The target is a Longin domain-containing protein from Teleostei.

Target sequence: MSLILFALVVRVRDGLPLSASTDFQHNPELQERKQQLRTISKALSLFPDRGVVKGHDLNIYFLSSEGVSYMSVCDARLPAAMAFCFLEDLRWEFTAHMDNAKVALAARPYPFLEFGM

Starting nanobody, numbered sequentially along its chain: QVQLQESGGGLVQAGSSLRLACAATGSTSSAQLSGWYRQAPGKQRGMVAIIFSPDLIAYADSVKGRFTISRDNAKNTVYLQMNSLKPEDTATYYCHAFFDDDDDDEDPDGVYWGQGTQVTVSS

Co-folded model of the target and the binder:
Amino acid sequence: MSLILFALVVRVRDGLPLSASTDFQHNPELQERKQQLRTISKALSLFPDRGVVKGHDLNIYFLSSEGVSYMSVCDARLPAAMAFCFLEDLRWEFTAHMDNAKVALAARPYPFLEFGM
Amino acid sequence: QVQLQESGGGLVQAGSSLRLACAATGSTSSAQLSGWYRQAPGKQRGMVAIIFSPDLIAYADSVKGRFTISRDNAKNTVYLQMNSLKPEDTATYYCHAFFDDDDDDEDPDGVYWGQGTQVTVSS
Repeated sequence: MSLILFALVVRVRDGLPLSASTDFQHNPELQERKQQLRTISKALSLFPDRGVVKGHDLNIYFLSSEGVSYMSVCDARLPAAMAFCFLEDLRWEFTAHMDNAKVALAARPYPFLEFGM
Repeated sequence: QVQLQESGGGLVQAGSSLRLACAATGSTSSAQLSGWYRQAPGKQRGMVAIIFSPDLIAYADSVKGRFTISRDNAKNTVYLQMNSLKPEDTATYYCHAFFDDDDDDEDPDGVYWGQGTQVTVSS
């Protein structure tokens, strides 16, 4: 069972969701944290380029780079270093497969669903 | 129309504590996020702490374990308890509130800032 429960890639300037992991769980706490993550994604200008929003059971980790933010909901037992390693890997994979111009010009949510996780 | 007013700043010696308060008026809605930034002379504004809920909080690394953010929704007030103050904590402290932009035209949306309160920590 992975301690990384959800991942979201957003455009920093407006919070447009670009890609998200598949989530088969219907855990109400995870769904609440995912909604909170969406709100944070719209307010990324208030946050540094990386960090953690700590919760009791589920933490939100984020890393922003070159106009894109890589965000995850993780079980609080996951070491922070592993959460950031995951986000760095996600950034590498996303930037290797995606066109910066397409990211900047995207007008609809989830235009890069084929990226997946 | 939303107005934020900071209070509680002052001049203190290193090792002292202060409690900042930020009272909000002009909205019946609660902010989605509230928090504190600080700006020292010659530096850019930096995040200190942001609160979503009592159990979902972010802190800057430089203040973890020393500062505590909390919110009293009945008073529409956000607090920053600052313990073990150091000279490098000297700054103007600004509170902010973020309201999510839904389609309710009468609700505030976006980010609002207070005017700031000075904290000076002497060695």

Every structure and outcome here comes from computation, and no affinity has been measured.

The first variant changes the binder's F to Y at position 98, in CDR3, and is strongly disfavored by the calculation. F98 lies against T39, K42 and A43 on a target helix. The tyrosine variant yields no reliable pose, so the cause is uncertain, though the site may have no room for an added hydroxyl. The starting design remains the incumbent.

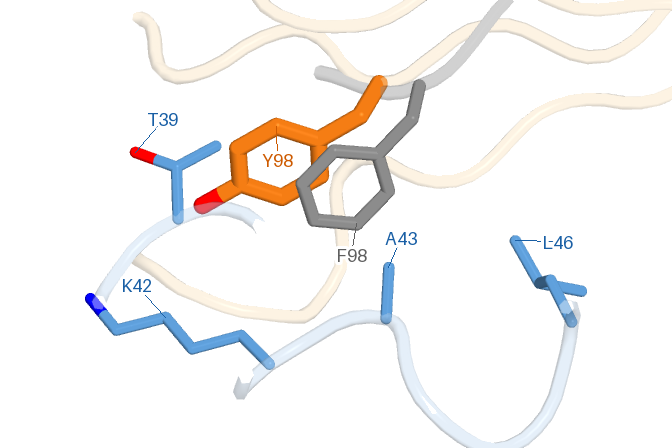
F to Y at position 98 near target T39, K42, A43 and L46, with the old side chain gray, the new one orange and the target's residues blue. Only one of the repeated predictions is pictured each time, with dashes for its possible hydrogen bonds; a bond that most other predictions lack is treated as absent in the text.

Next come I to T at position 57, in CDR2, and D to G at position 107, in CDR3. The modelled interface improves, and this variant becomes the incumbent. T57 keeps isoleucine's backbone-to-backbone hydrogen bond with target K54, while position 107 has no consistent target contact before or after. Binder D100 now nestles against target K42, already its salt-bridge partner. Neither substitution can be credited alone.

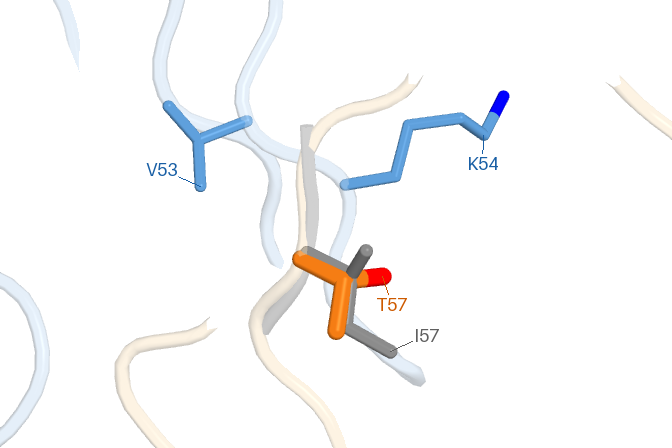
I to T at position 57, beside target V53 and K54.

L to M at position 33, in CDR1, is computed to be favorable and is carried forward. Leucine touches target F47, and methionine keeps that contact while also reaching T39, although binder I50 loses touch with target L46. A longer, flexible, nonpolar side chain probably fits this largely hydrophobic patch more closely.

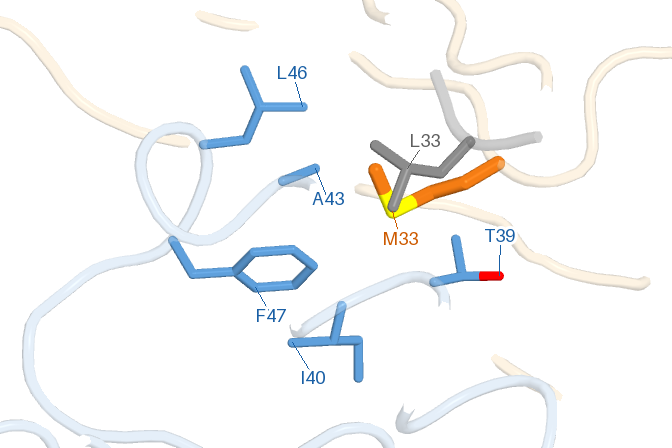
L to M at position 33, with target T39, I40, A43, L46 and F47.

With A to F at position 58, in CDR2, the modelled interface deteriorates sharply. Alanine rests against target V53, whereas the ring also meets F47, P48, G51, V52 and F62. Meanwhile, binder F52 leaves target Q36 and T39, and T57 loses its hydrogen bond to target K54. The extra bulk seems to make its new contacts by displacing more useful ones.

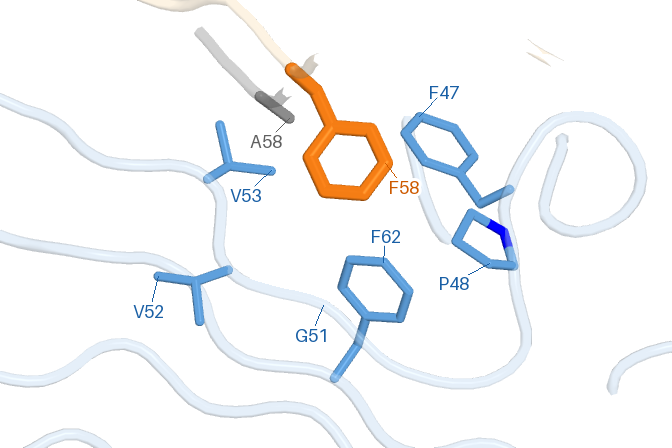
A to F at position 58, among target F47, P48, G51, V52, V53 and F62.

The calculation disfavors T to Y at position 57. The backbone bond to target K54 survives, but tyrosine adds no contact, and binder F52 loses target Q36. The large ring may disturb how CDR2 sits while offering nothing in return.

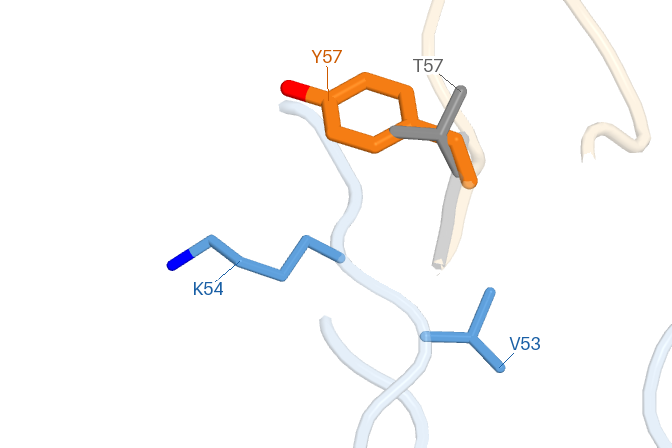
T to Y at position 57, next to target V53 and K54.

D to G at position 55, in CDR2, leaves the modelled interface about as good as before, and the incumbent stays. Both residues only graze target K54, G55 and H56, which suggests that the aspartate's charge contributes little.

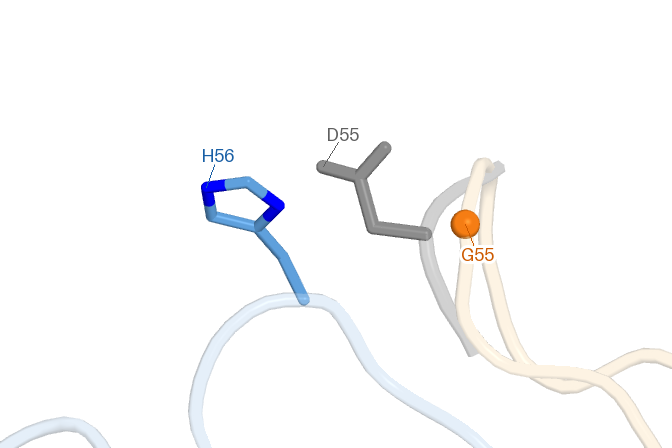
D to G at position 55, near target H56.

F to Q at position 98 is computed to be highly unfavorable. Glutamine keeps target T39 but gives up K42 and A43, and binder V111 loses target L46. Together with the tyrosine result, this suggests that this face of the helix prefers a ring with no polar group.

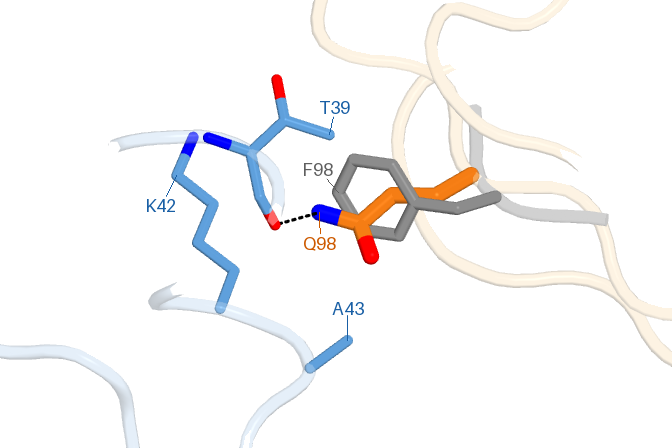
F to Q at position 98, facing target T39, K42 and A43.

For F to S at position 52, in CDR2, the calculation returns a large decline. Phenylalanine spans target Q36, T39, I40 and V53, while serine makes no lasting contact. Binder M33 also loses target T39, though L56 gains target I60. A small polar side chain probably leaves the space beside the helix unfilled.

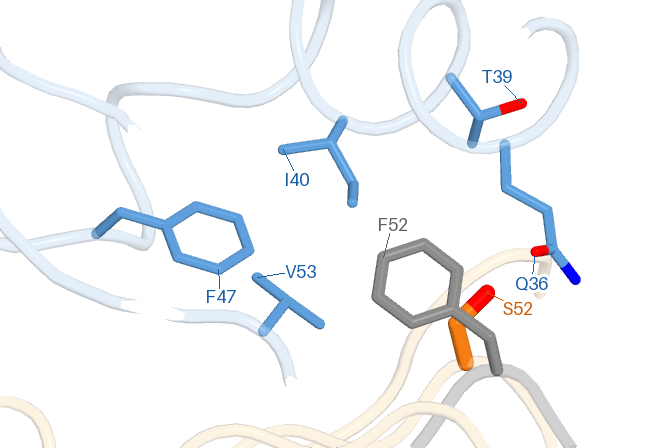
F to S at position 52, with target Q36, T39, I40, F47 and V53.

Pairing Q to Y at position 32, in CDR1, with L to V at position 56, in CDR2, is computed to be unfavorable. Q32 only brushes target T39, and tyrosine settles against Q35, Q36 and T39. However, L56 connects target R33 and Q36 on the helix with V53 on a strand, and the shorter valine retains only R33. Binder F98 also loses target K42. The losses may outweigh the gains, but the two substitutions cannot be judged separately.

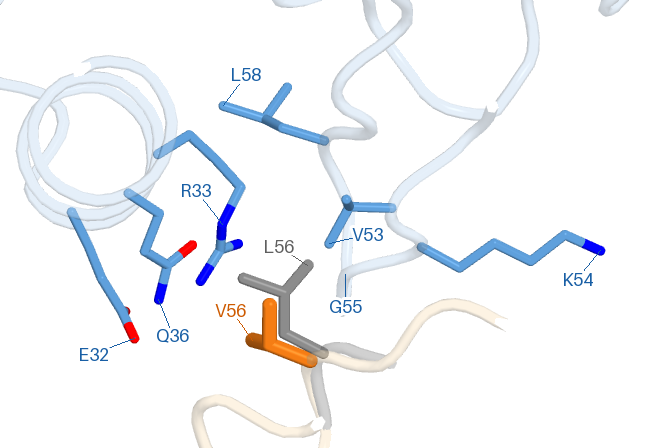
L to V at position 56, with target E32, R33, Q36, V53, K54, G55 and L58.

Another variant combines I to L at position 50 with L to F at position 56, both in CDR2, and the modelled interface deteriorates greatly. Position 50 still touches target F47, but F56 holds V53 without R33 or Q36. Binder M33 loses target T39, and the T57 hydrogen bond to target K54 disappears. The contacts cast suspicion on position 56, though this pair alone cannot settle it.

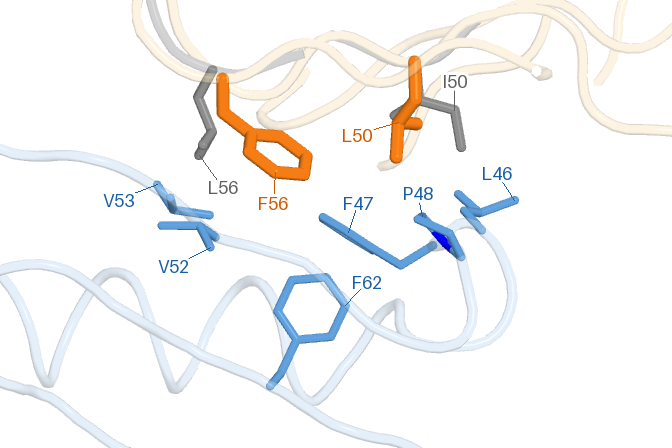
L to F at position 56 and I to L at position 50, with the old binder overlaid on the new pose near target L46, F47, P48, V52, V53 and F62.

On its own, L to F at position 56 is heavily disfavored by the calculation, so it is enough to cause a large decline. The ring trades target R33 and Q36 for F47, keeping V53. Binder M33 shifts from target T39 to L46, F52 loses target Q36, and the T57 backbone bond again breaks. As at position 58, an aromatic ring appears to force a different seating.

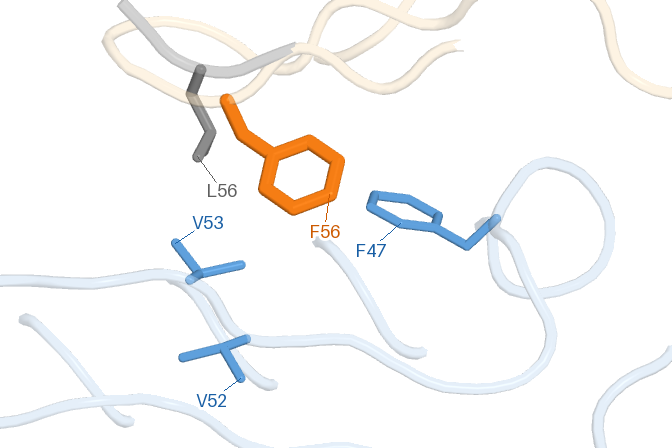
L to F at position 56, with the old binder overlaid on the new pose beside target F47, V52 and V53.

D to T at position 55 is computed to be roughly neutral and is not kept. Threonine makes fuller contact with target H56 than aspartate does, with no evident benefit. Like the glycine variant, it points to a tolerant position at the edge of the interface.

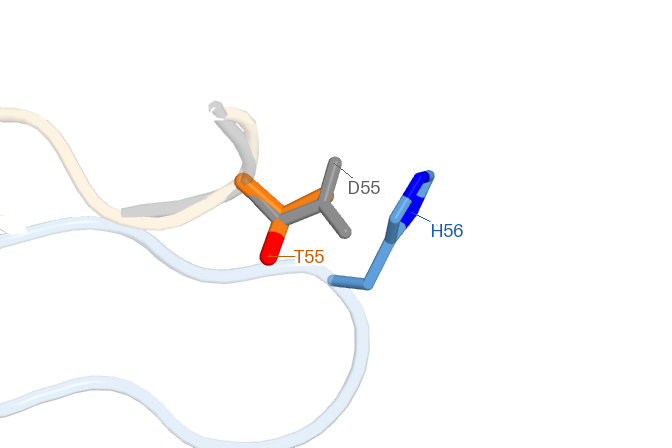
D to T at position 55, beside target H56.

The calculation is largely indifferent to D to S at position 100, in CDR3, so the incumbent stands. Aspartate lies against target K42 and forms a salt bridge with it, while serine scarcely reaches it. The charge pair seems dispensable, perhaps because water competes well for both partners.

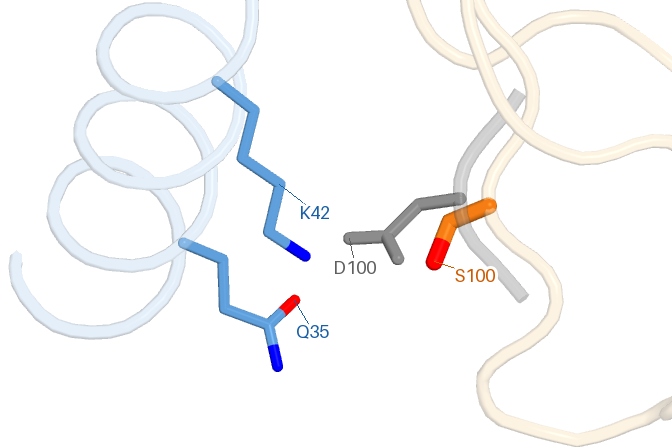
D to S at position 100, near target Q35 and K42.

M to K at position 33 is computed to be very unfavorable. Methionine contacts target T39 and F47, but the lysine variant cannot be placed with confidence. Lysine is similarly long and flexible, so the likely problem is its charge in nonpolar surroundings.

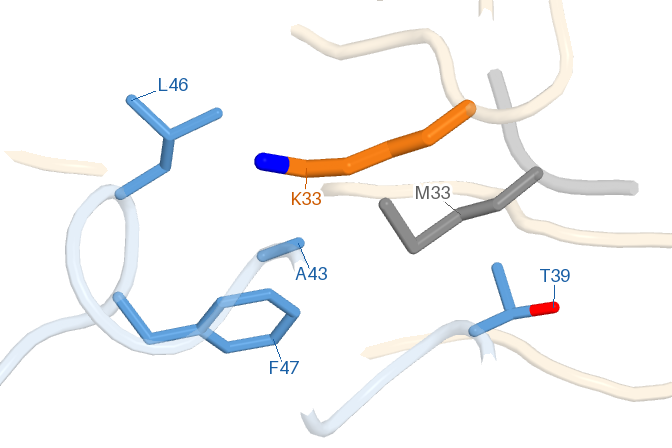
M to K at position 33, with target T39, A43, L46 and F47.

With F to L at position 52, the modelled interface improves, giving a new incumbent. Leucine keeps target Q36, T39 and I40 and lets go of V53. Binder M33 moves from target T39 to I40, and I50 regains target L46. Given the serine result, the site appears to need hydrophobic bulk, with leucine's smaller volume letting its neighbors settle better.

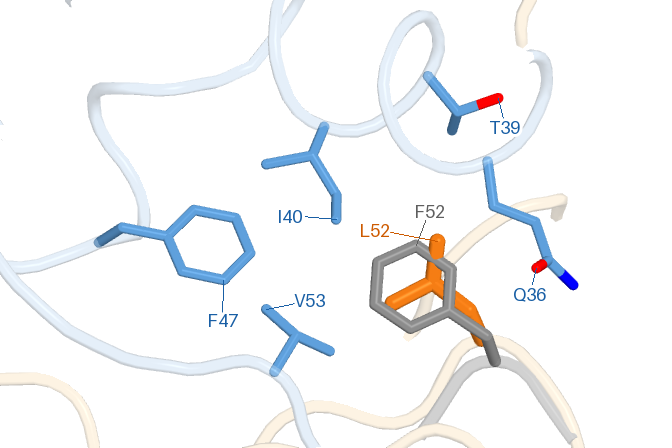
F to L at position 52, with target Q36, T39, I40, F47 and V53.

L to I at position 56 together with D to Y at position 102, in CDR3, is strongly disfavored by the calculation. Isoleucine keeps target R33 and Q36 but loses V53. D102 only skims target K42, and tyrosine finds no stable partner. Branching nearer the backbone may keep isoleucine, like valine, from spanning helix and strand, but the tyrosine could share responsibility.

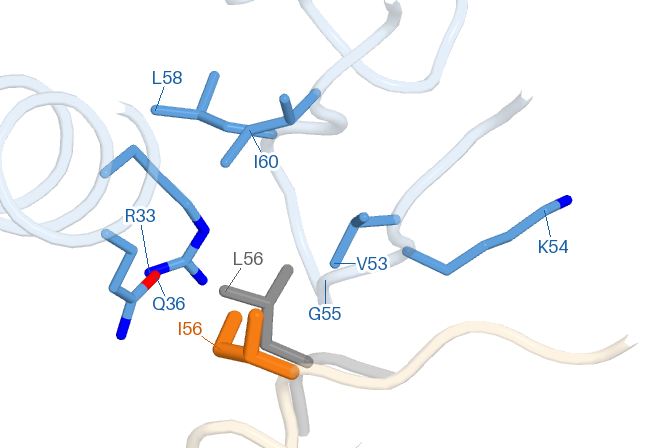
L to I at position 56, with target R33, Q36, V53, K54, G55, L58 and I60.

The best design overall carries L to M at position 33, F to L at position 52, I to T at position 57 and D to G at position 107. It is computed to be far more favorable than the start, and its interface is predicted with confidence.

Final sequence: QVQLQESGGGLVQAGSSLRLACAATGSTSSAQMSGWYRQAPGKQRGMVAIILSPDLTAYADSVKGRFTISRDNAKNTVYLQMNSLKPEDTATYYCHAFFDDDDDDEGPDGVYWGQGTQVTVSS

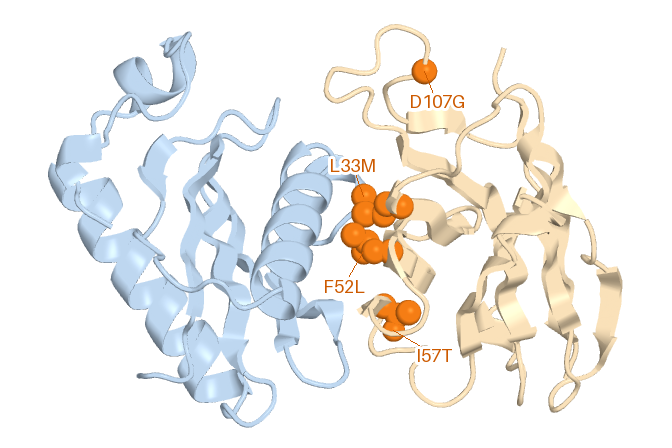
The whole final complex, with the target pale blue, the binder pale orange and side chains that differ from the start shown as orange spheres.

For this target, the predictions favor closely fitted nonpolar side chains along the helix from R33 to K42 and the nearby A43, L46, F47 and V53. On the binder, that means a flexible, uncharged methionine at 33, leucine at 52 and phenylalanine at 98. Leucine at 56 links the target's helix and strand, and every variant replacing it fares worse. Position 58 is best left small, and threonine suits 57, whose backbone bonds to target K54. Binder M47, I50, H96, V111 and W113 complete the modelled contact with target L46, F47 and P48, though none is tested alone.

The aspartates at binder positions 55 and 100 appear replaceable. What the predictions discourage is positive charge at 33, a small polar residue at 52, polar groups at 98 and aromatic rings at 56 through 58, where added bulk tends to cost contacts elsewhere.